# A helical face and a strand edge: designing against a YhbY family RNA-binding protein

## The site and the starting design

A leucine on a surface helix stands at the centre of this site. Side chains from two different helices of the binder converge on it, and polar and charged residues lie close by. The target is a YhbY family RNA-binding protein from Erysipelotrichia, and the sequence used may be one domain of it. The binder is a minibinder of three helices and a short strand. Structures and outcomes alike are computed, not measured: the effect of each sequence change is inferred from how a structure prediction model scores the interface.

Target sequence: MLTPQQKKTLKSLASTSKLRYQIGKNDLTPSLILMLDKALVAHELIKIDVMKGCSLPIMEIALDIANDLNAELVHVIGRVIVLYRKNKNNPKIKI

Starting binder sequence: SEDEARVAAARREMVEEMEAALRAGFPADDEFFTPVLIEQFNVPLRMDDGSPASEEDEEEFRALVREFARELLREVLEARRRQ

Folding the sequences together gives this model.
């Protein structure tokens, strides 16, 4: 579980990262979850942009994705979701 | 958990599809399967301002997918050796 200070640090790191993964109309497929899992293993902190073609409320999508990936939901800004998951075997972000 | 089961099921499906491709005569080659997986994932990379991701970001993503292709191929080939 992330402390408030850890979330603040991760929000700051995410604001300086410009890259995001876009999720289109074929949302939350099993293969998409697998790809995002690999992205979290590689980077620990990722940004996901949910295209407007998806009709679900953004917070519902964010909580579902975070749960599916066993990841911490750091932040949601508009339709951009910020996720964090520590790679215990090869930590990359110090928080 | 449900999350682990869902991920495991998706991974199993990908392994089965890859195994079928090998039986159909496609090469056991992560370079061959990388673009196939990229197309299947259908996850464009974009910068915050909506502009296209840099060539370096795209290459890093491709390398990530290639490593995943290698992982799946290893599993398929190991399963075949145990038969």
């Amino acid at each position: 579980m992330l402390t408030p200070q850890q979330k603040k640090t991760l929000k700051s790191l995410a604001s300086t990262s410009k890259l995001r993964y876009q999720i289109g109309k074929n949302d939350l497929t099993p293969s998409l979850i697998l790809m995002l899992d690999k992205a979290l293993v590689a980077h620990e902190l990722i940004k996901i942009d949910v295209m407007k073609g998806c009709s679900l409320p953004i917070m519902e999508i964010a909580l579902d994705i975070a749960n599916d990936l066993n990841a911490e939901l750091v932040h949601v800004i508009g339709r951009v979701i910020v996720l964090y998951r520590k790679n215990k075997n090869n930590p990359k972000i110090k928080i | 958990s449900e999350d682990e089961a869902r991920v495991a099921a998706a991974r199993r499906e990908m392994v089965e599809e890859m195994e079928a491709a090998l039986r159909a005569g496609f090469p056991a080659d992560d370079e061959f399967f990388t673009p196939v997986l990229i197309e299947q994932f259908n996850v464009p990379l974009r910068m915050d301002d909506g502009s296209p991701a840099s060539e370096e970001d795209e290459e890093e993503f491709r390398a990530l997918v290639r490593e995943f292709a290698r992982e799946l191929l290893r599993e398929v080939l190991e399963a075949r050796r145990r038969q």

The central leucine is the target's Leu34. In the starting model, the binder's Val7, Ala10, Arg11 and Met14 (helix 1) and Phe68 (helix 3) all touch it. Nearby, the binder's Arg6 forms a salt bridge with the target's Asp68. On the other side of the site, the binder's strand, residues 44 to 47, pairs through its backbone with the target's strand at Arg20 and Gln22. Each variant below changes the best design so far, and an edit is kept only if the variant ranks above it.

## The N-terminal loop and helix 1

The first variant combines Asp3His and Met14Tyr. It is predicted to impair binding severely, and neither edit is kept. Asp3 sits in the loop before helix 1, against the target's Asn67 and Asp68, where its negative charge lies close to another. Met14 packs on the target's Ser31 and Leu34. With both edits the model no longer settles on a placement, so no new contacts can be read. Tyrosine's extra bulk and polar hydroxyl may suit the methionine's place poorly, but the pair does not show which edit does the harm.

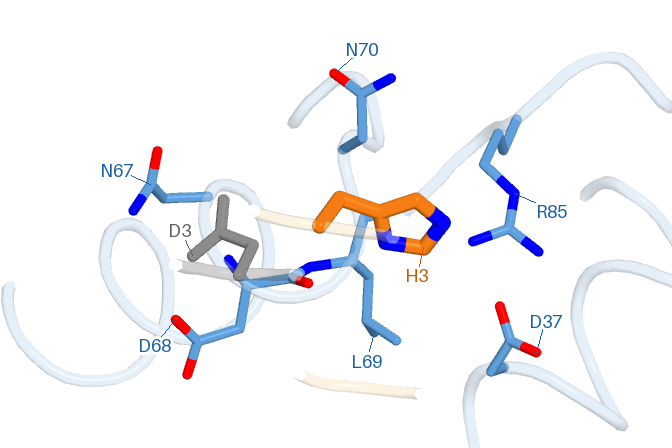
Close-up of Asp3His, with the old side chain in gray, the new one in orange and the target's residues, including Asn67 and Asp68, in blue. Throughout, dashed lines are the polar contacts of just the one model drawn; the description keeps to bonds found in a majority of the models.

## Helix 2 and the helical face

Phe41Ser, a single edit in helix 2, is predicted to improve binding and becomes part of the best design so far. The phenylalanine packs on the target's Ser31 and Met35, while the serine touches only Met35. Neighbours rearrange: the binder's Gln40 now meets Ser31 and Phe68 reaches Met35, though Phe61 loses Met35. The smaller side chain may relieve crowding here, since the direct contacts at this position shrink rather than grow.

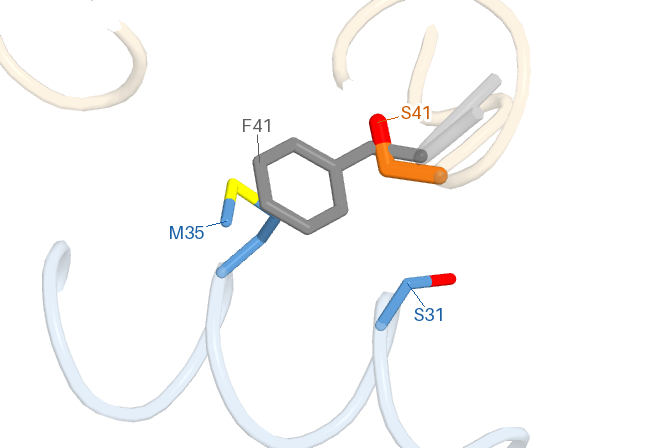
Close-up of Phe41Ser beside the target's Ser31 and Met35.

The next variant carries Ala10Leu in helix 1 and Leu64Phe in helix 3. Binding is predicted to be severely impaired, and the best design stays as it was. Ala10 lies against the target's Pro30, Ile33 and Leu34, and Leu64 against its Ala42. Both edits enlarge a side chain already in contact, and the model loses any consistent pose. Lack of room is a reasonable inference, but the two positions are not separated.

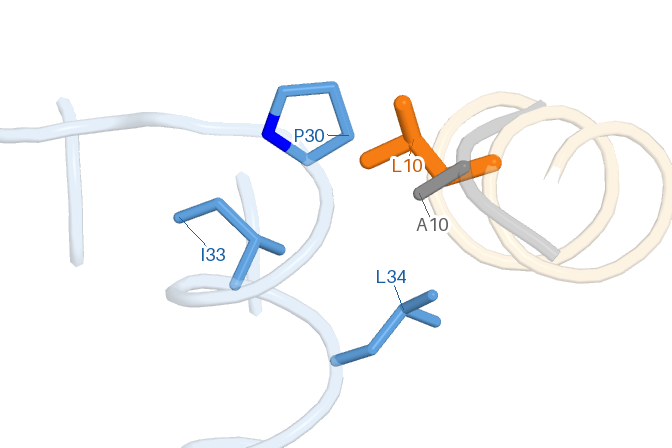
Close-up of Ala10Leu beside the target's Pro30, Ile33 and Leu34.

## The strand edge and its flanking loop

Arg46Phe, in the binder's strand, is tried with Glu60Ile in helix 3. This variant too is predicted to impair binding by a wide margin, and it is dropped. Arg46 pairs by backbone with the target's Arg20 and rests its side chain on Gln22; Glu60 only grazes the target's His43. Again no dependable pose emerges. Two charged side chains give way to hydrophobic ones beside polar target residues, which may be a poor match, though the earlier contacts alone do not explain so large a loss.

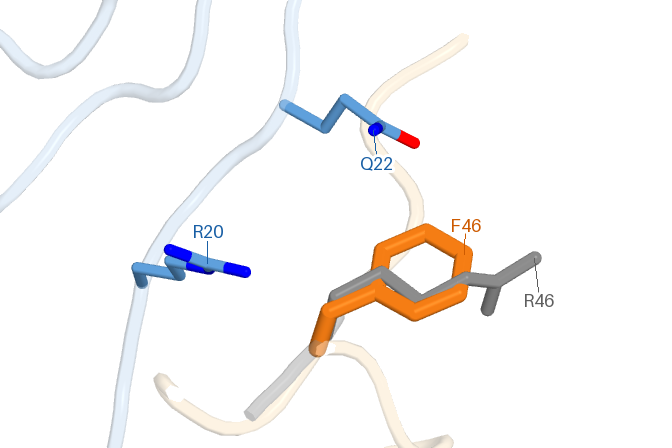
Close-up of Arg46Phe beside the target's Arg20 and Gln22.

Asp3Glu and Asp48Glu lengthen two acidic side chains in the binder's loops. Together they are predicted to impair binding, and neither is carried forward. Asp3 had been resting on the target's Asn70; Glu3 makes no steady contact. Asp48, just after the strand, had paired by backbone with the target's Lys18 and formed salt bridges with Arg20 and Lys47. Glu48 keeps only its packing on Arg20. Charge is unchanged at both positions, so the added length may be what disturbs the fit, at one of them or both.

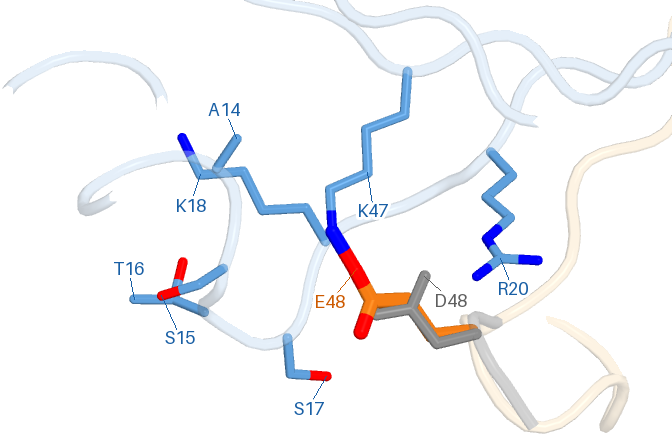
Close-up of Asp48Glu beside the target's Lys18, Arg20 and Lys47.

## Helix 3, helix 1 and the start of the strand

Val65Thr and Phe68Trp both fall in helix 3, and the variant is predicted to bind about as well as the best design so far, which is retained. Thr65 keeps the valine's contact with the target's Met35. Trp68 holds the phenylalanine's contacts with Leu34, Met35 and Lys38 and adds Ser31. Both aromatic side chains appear to suit this largely hydrophobic patch, and the additional contact brings no predicted gain.

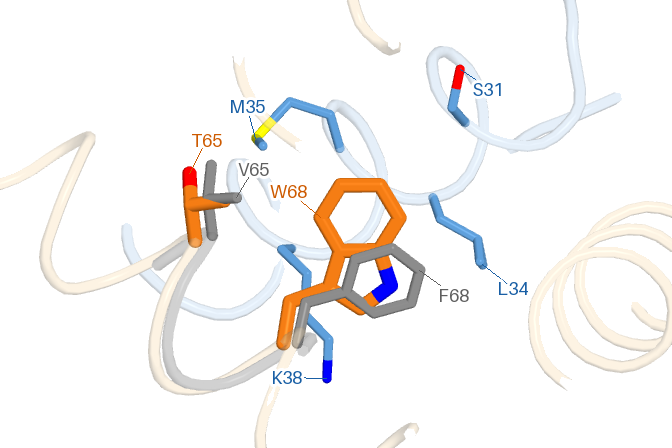
Close-up of Phe68Trp and Val65Thr beside the target's Ser31, Leu34, Met35 and Lys38.

Ala10Ser is next, paired with Pro44Thr at the start of the binder's strand. The variant is predicted to improve binding greatly, and both edits are kept. Ser10 touches the same target residues as the alanine did: Pro30, Ile33 and Leu34. Thr44 keeps the backbone pairing with the target's Gln22 but loses the proline's packing on it. The contacts therefore do not account for the improvement, and nothing here divides the credit between the two edits.

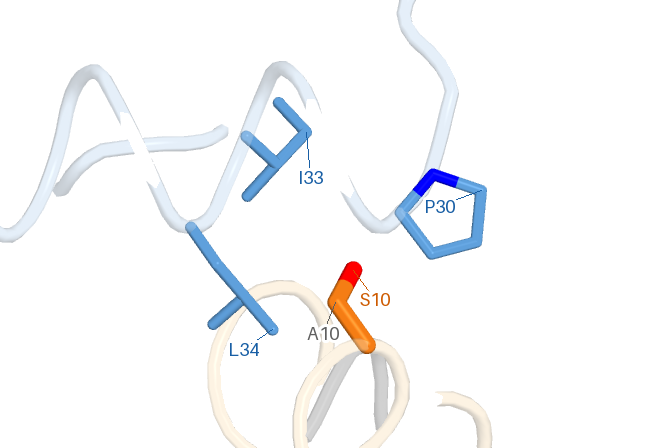
Close-up of Ala10Ser beside the target's Pro30, Ile33 and Leu34.

## The loops and the start of helix 2

Glu4Asp and Gln40Asp leave predicted binding essentially unchanged, so the best design stands. In the loop before helix 1, Asp4 grazes the target's Asn70 just as Glu4 did. At the start of helix 2, position 40 keeps its backbone hydrogen bond to the target's Ser31, and the new aspartate side chain adds another to the same residue. That extra bond yields no visible benefit, perhaps because the backbone already holds this spot.

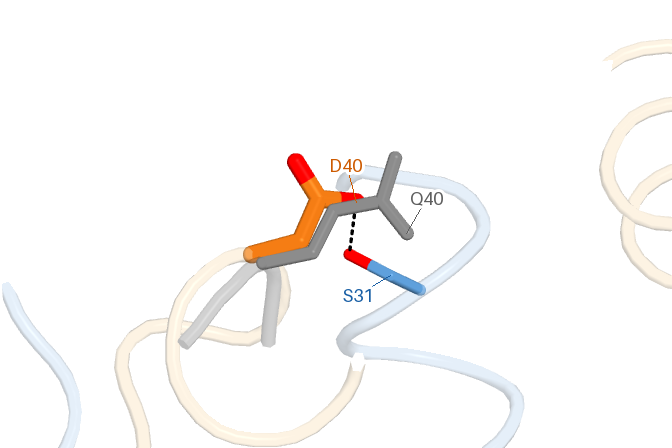
Close-up of Gln40Asp beside the target's Ser31.

Glu4His, tried with a second test of Asp48Glu, also makes no real difference to predicted binding and is not adopted. His4 packs on the target's Asn70, a firmer contact than the glutamate's. Glu48 this time keeps its backbone pairing with the target's Lys18, yet loses the salt bridges to Arg20 and Lys47. A small gain at one position may offset a small loss at the other, but the pair cannot show this. Glutamate at position 48 is at least tolerated here.

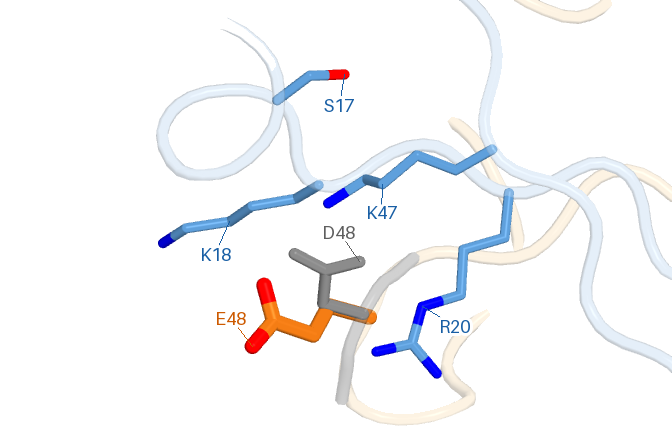
Close-up of Asp48Glu, in its second test, beside the target's Lys18, Arg20 and Lys47.

Position 4 changes again in Glu4Ser, alongside Arg11Lys in helix 1. The pair is predicted to improve binding and joins the best design so far. Ser4's side chain forms a hydrogen bond to the backbone of the target's Asp68 and packs on Asn70. Lys11 still lies on the target's Leu34 but no longer sits close to the like charge of Lys38. A small neutral side chain may suit the ground beside Asp68 better than an acid, though the lysine may share in the gain.

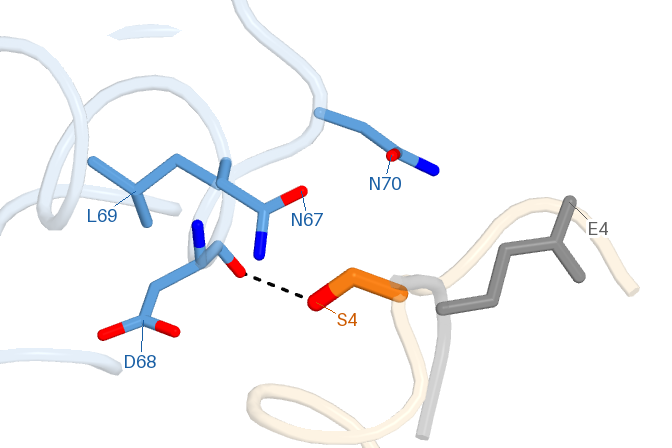
Close-up of Glu4Ser beside the target's Asn67, Asp68, Leu69 and Asn70.

## Around Asp68 and the strand

Arg6Trp in helix 1 comes with Glu60His in helix 3, and the variant is predicted to impair binding. The best design is unchanged. Arg6 forms a salt bridge with the target's Asp68 and a side-chain hydrogen bond to the backbone of Leu28. Trp6 still packs on Ile33 and Asp68 but makes neither polar contact. Loss of the positive charge opposite Asp68 is the likeliest cause, since Glu60 barely met the target's His43 to begin with.

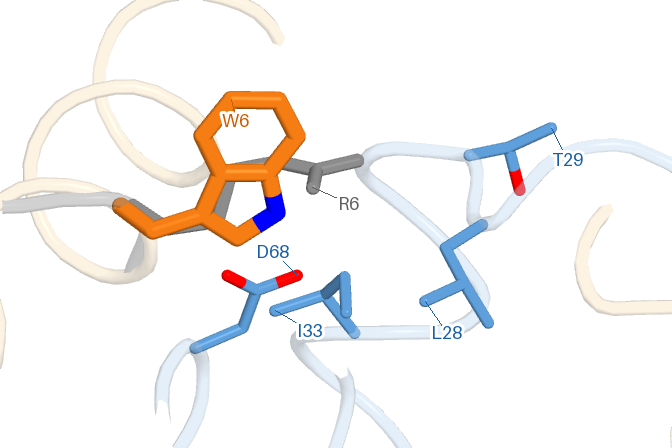
Close-up of Arg6Trp beside the target's Leu28, Ile33 and Asp68.

Asp57Asn, alone in helix 3, has almost no predicted effect and is not carried forward. Asparagine packs on the target's Leu19 as the aspartate did. The two are similar in size, and the negative charge seems to matter little beside a hydrophobic leucine.

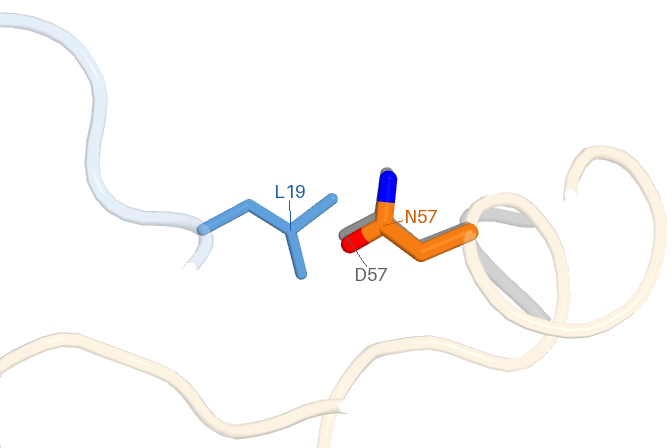
Close-up of Asp57Asn beside the target's Leu19.

Ser4Ala and Leu45Met are tested together. Binding is predicted to be impaired, and serine and leucine remain. Ala4 only brushes the target's Asp68, Leu69 and Asn70, and the hydrogen bond to Asp68's backbone is gone. Met45, in the strand, still packs on the target's Leu19 and Tyr21. The lost polar contact at position 4 is thus the more visible change, although the methionine is not cleared of blame.

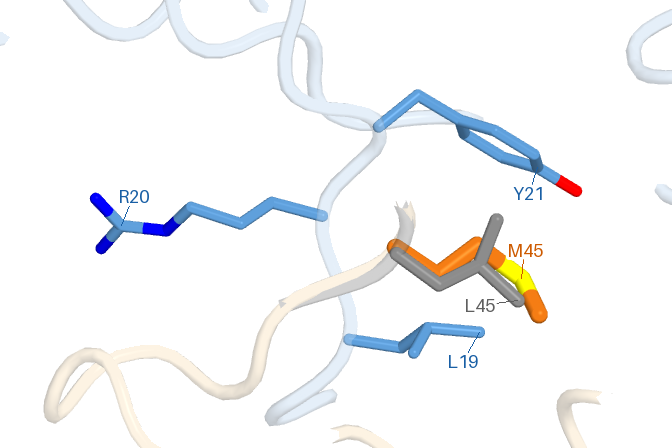
Close-up of Leu45Met beside the target's Leu19, Arg20 and Tyr21.

## Helix 1 and the strand revisited

Met14Asp stands alone, and it is predicted to impair binding severely. Methionine is kept. Met14 packs on the target's Pro30, Ser31 and Leu34, whereas Asp14 retains only Leu34. Nearby contacts weaken as well: the binder's Arg6 loses Leu28 and Lys11 loses Leu34. A charged side chain is probably a poor replacement for a hydrophobic one against this part of the helical face.

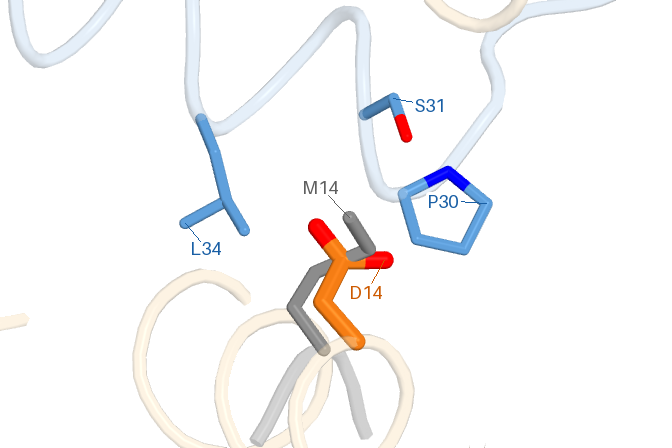
Close-up of Met14Asp beside the target's Pro30, Ser31 and Leu34.

Thr44Val, another single edit, leaves predicted binding about the same, and threonine stays. Both residues pair by backbone with the target's Gln22. The threonine's hydroxyl therefore seems dispensable, in keeping with a position that works mainly through its backbone.

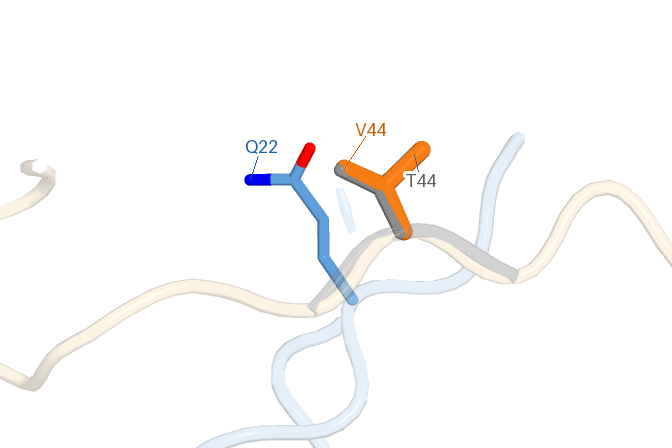
Close-up of Thr44Val beside the target's Gln22.

Ser10Leu and Leu45Tyr together are predicted to impair binding severely, and neither is adopted. Leu10 packs on the target's Pro30, Ile33 and Leu34, and Tyr45 keeps Leu19 and Tyr21, so the direct contacts look sound. The cost appears elsewhere: the binder's Arg6 loses its hold on the target's Leu28, and Ser4 loses Asn70. Added bulk may shift the binder, but its source could be either position.

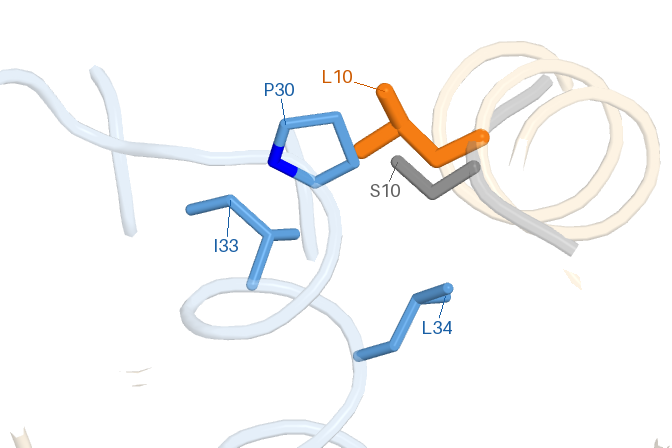
Close-up of Ser10Leu beside the target's Pro30, Ile33 and Leu34.

Val7Glu in helix 1 is combined with Ala53Tyr in the loop before helix 3. The variant is predicted to impair binding by a wide margin, and both edits are rejected. Val7 packs on the target's Asp37. Glu7 stays there, now with like charges close together, and gains a salt bridge with the target's Arg85. Repulsion from Asp37 may outweigh that new attraction. Position 53 barely touches the target's Leu19 before or after, so its part is unclear.

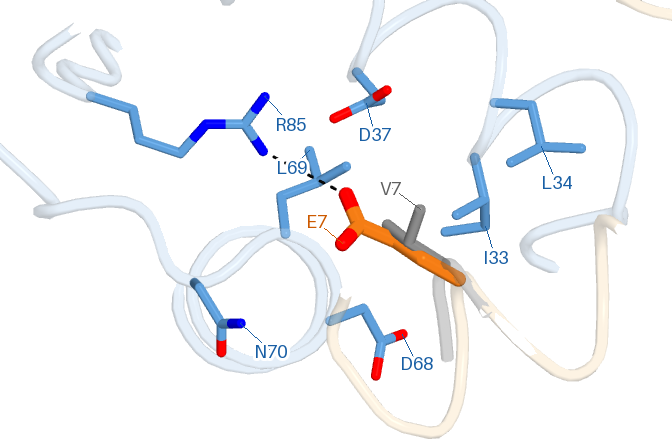
Close-up of Val7Glu beside the target's Asp37, Leu69 and Arg85.

## The final design

The best design overall is the one reached with Glu4Ser and Arg11Lys, which also carries Phe41Ser, Ala10Ser and Pro44Thr. It is predicted to bind far better than the starting design, and its modelled interface is confident. Whether it binds in reality is unknown.

Final binder sequence: SEDSARVAASKREMVEEMEAALRAGFPADDEFFTPVLIEQSNVTLRMDDGSPASEEDEEEFRALVREFARELLREVLEARRRQ

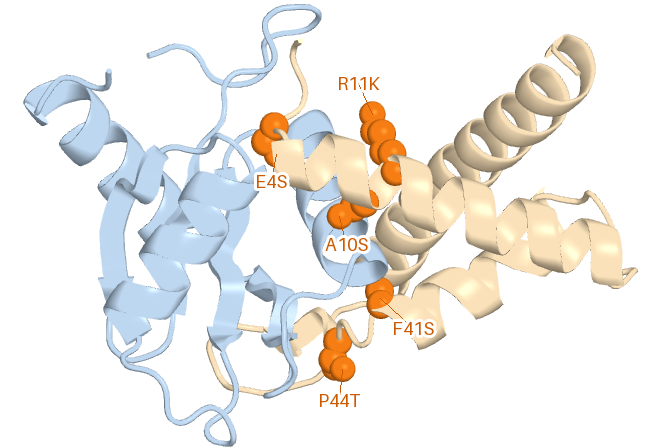
The whole final complex, with the target in pale blue, the binder in pale orange and the side chains that differ from the start shown as orange spheres.

## What this target wants from a binder

The predictions favor a hydrophobic side chain at position 14, against the target's Pro30, Ser31 and Leu34. Aspartate alone is very costly there, and tyrosine fails in company with another edit. At position 10, on the same face, they favor a small residue: serine belongs to a much improved pair, while leucine appears in two poor ones. Position 41 favors serine over phenylalanine, the clearest single gain. Position 68 accepts either large aromatic beside Leu34 and Met35.

Around the target's acidic residues, the predictions favor arginine at position 6, facing Asp68, and a small side chain able to hydrogen-bond at position 4. An acid at position 7, close to Asp37, is best avoided. These three lessons rest on paired edits and remain provisional.

Along the strand, backbone pairing with the target's Lys18, Arg20 and Gln22 carries much of the contact. Position 44 accepts threonine or valine, and leucine at position 45 suits Leu19 and Tyr21, with no tested replacement doing better. Arginine at position 46 is the safer choice over phenylalanine, though that test was also paired. At position 48 aspartate offers salt bridges to Arg20 and Lys47, but glutamate gives mixed results, so the need for them is uncertain.

More contact is not reliably better here. Several variants keep or add contacts without any predicted gain, and the predictions favor side chains that fit the site in size and charge over those that simply reach further.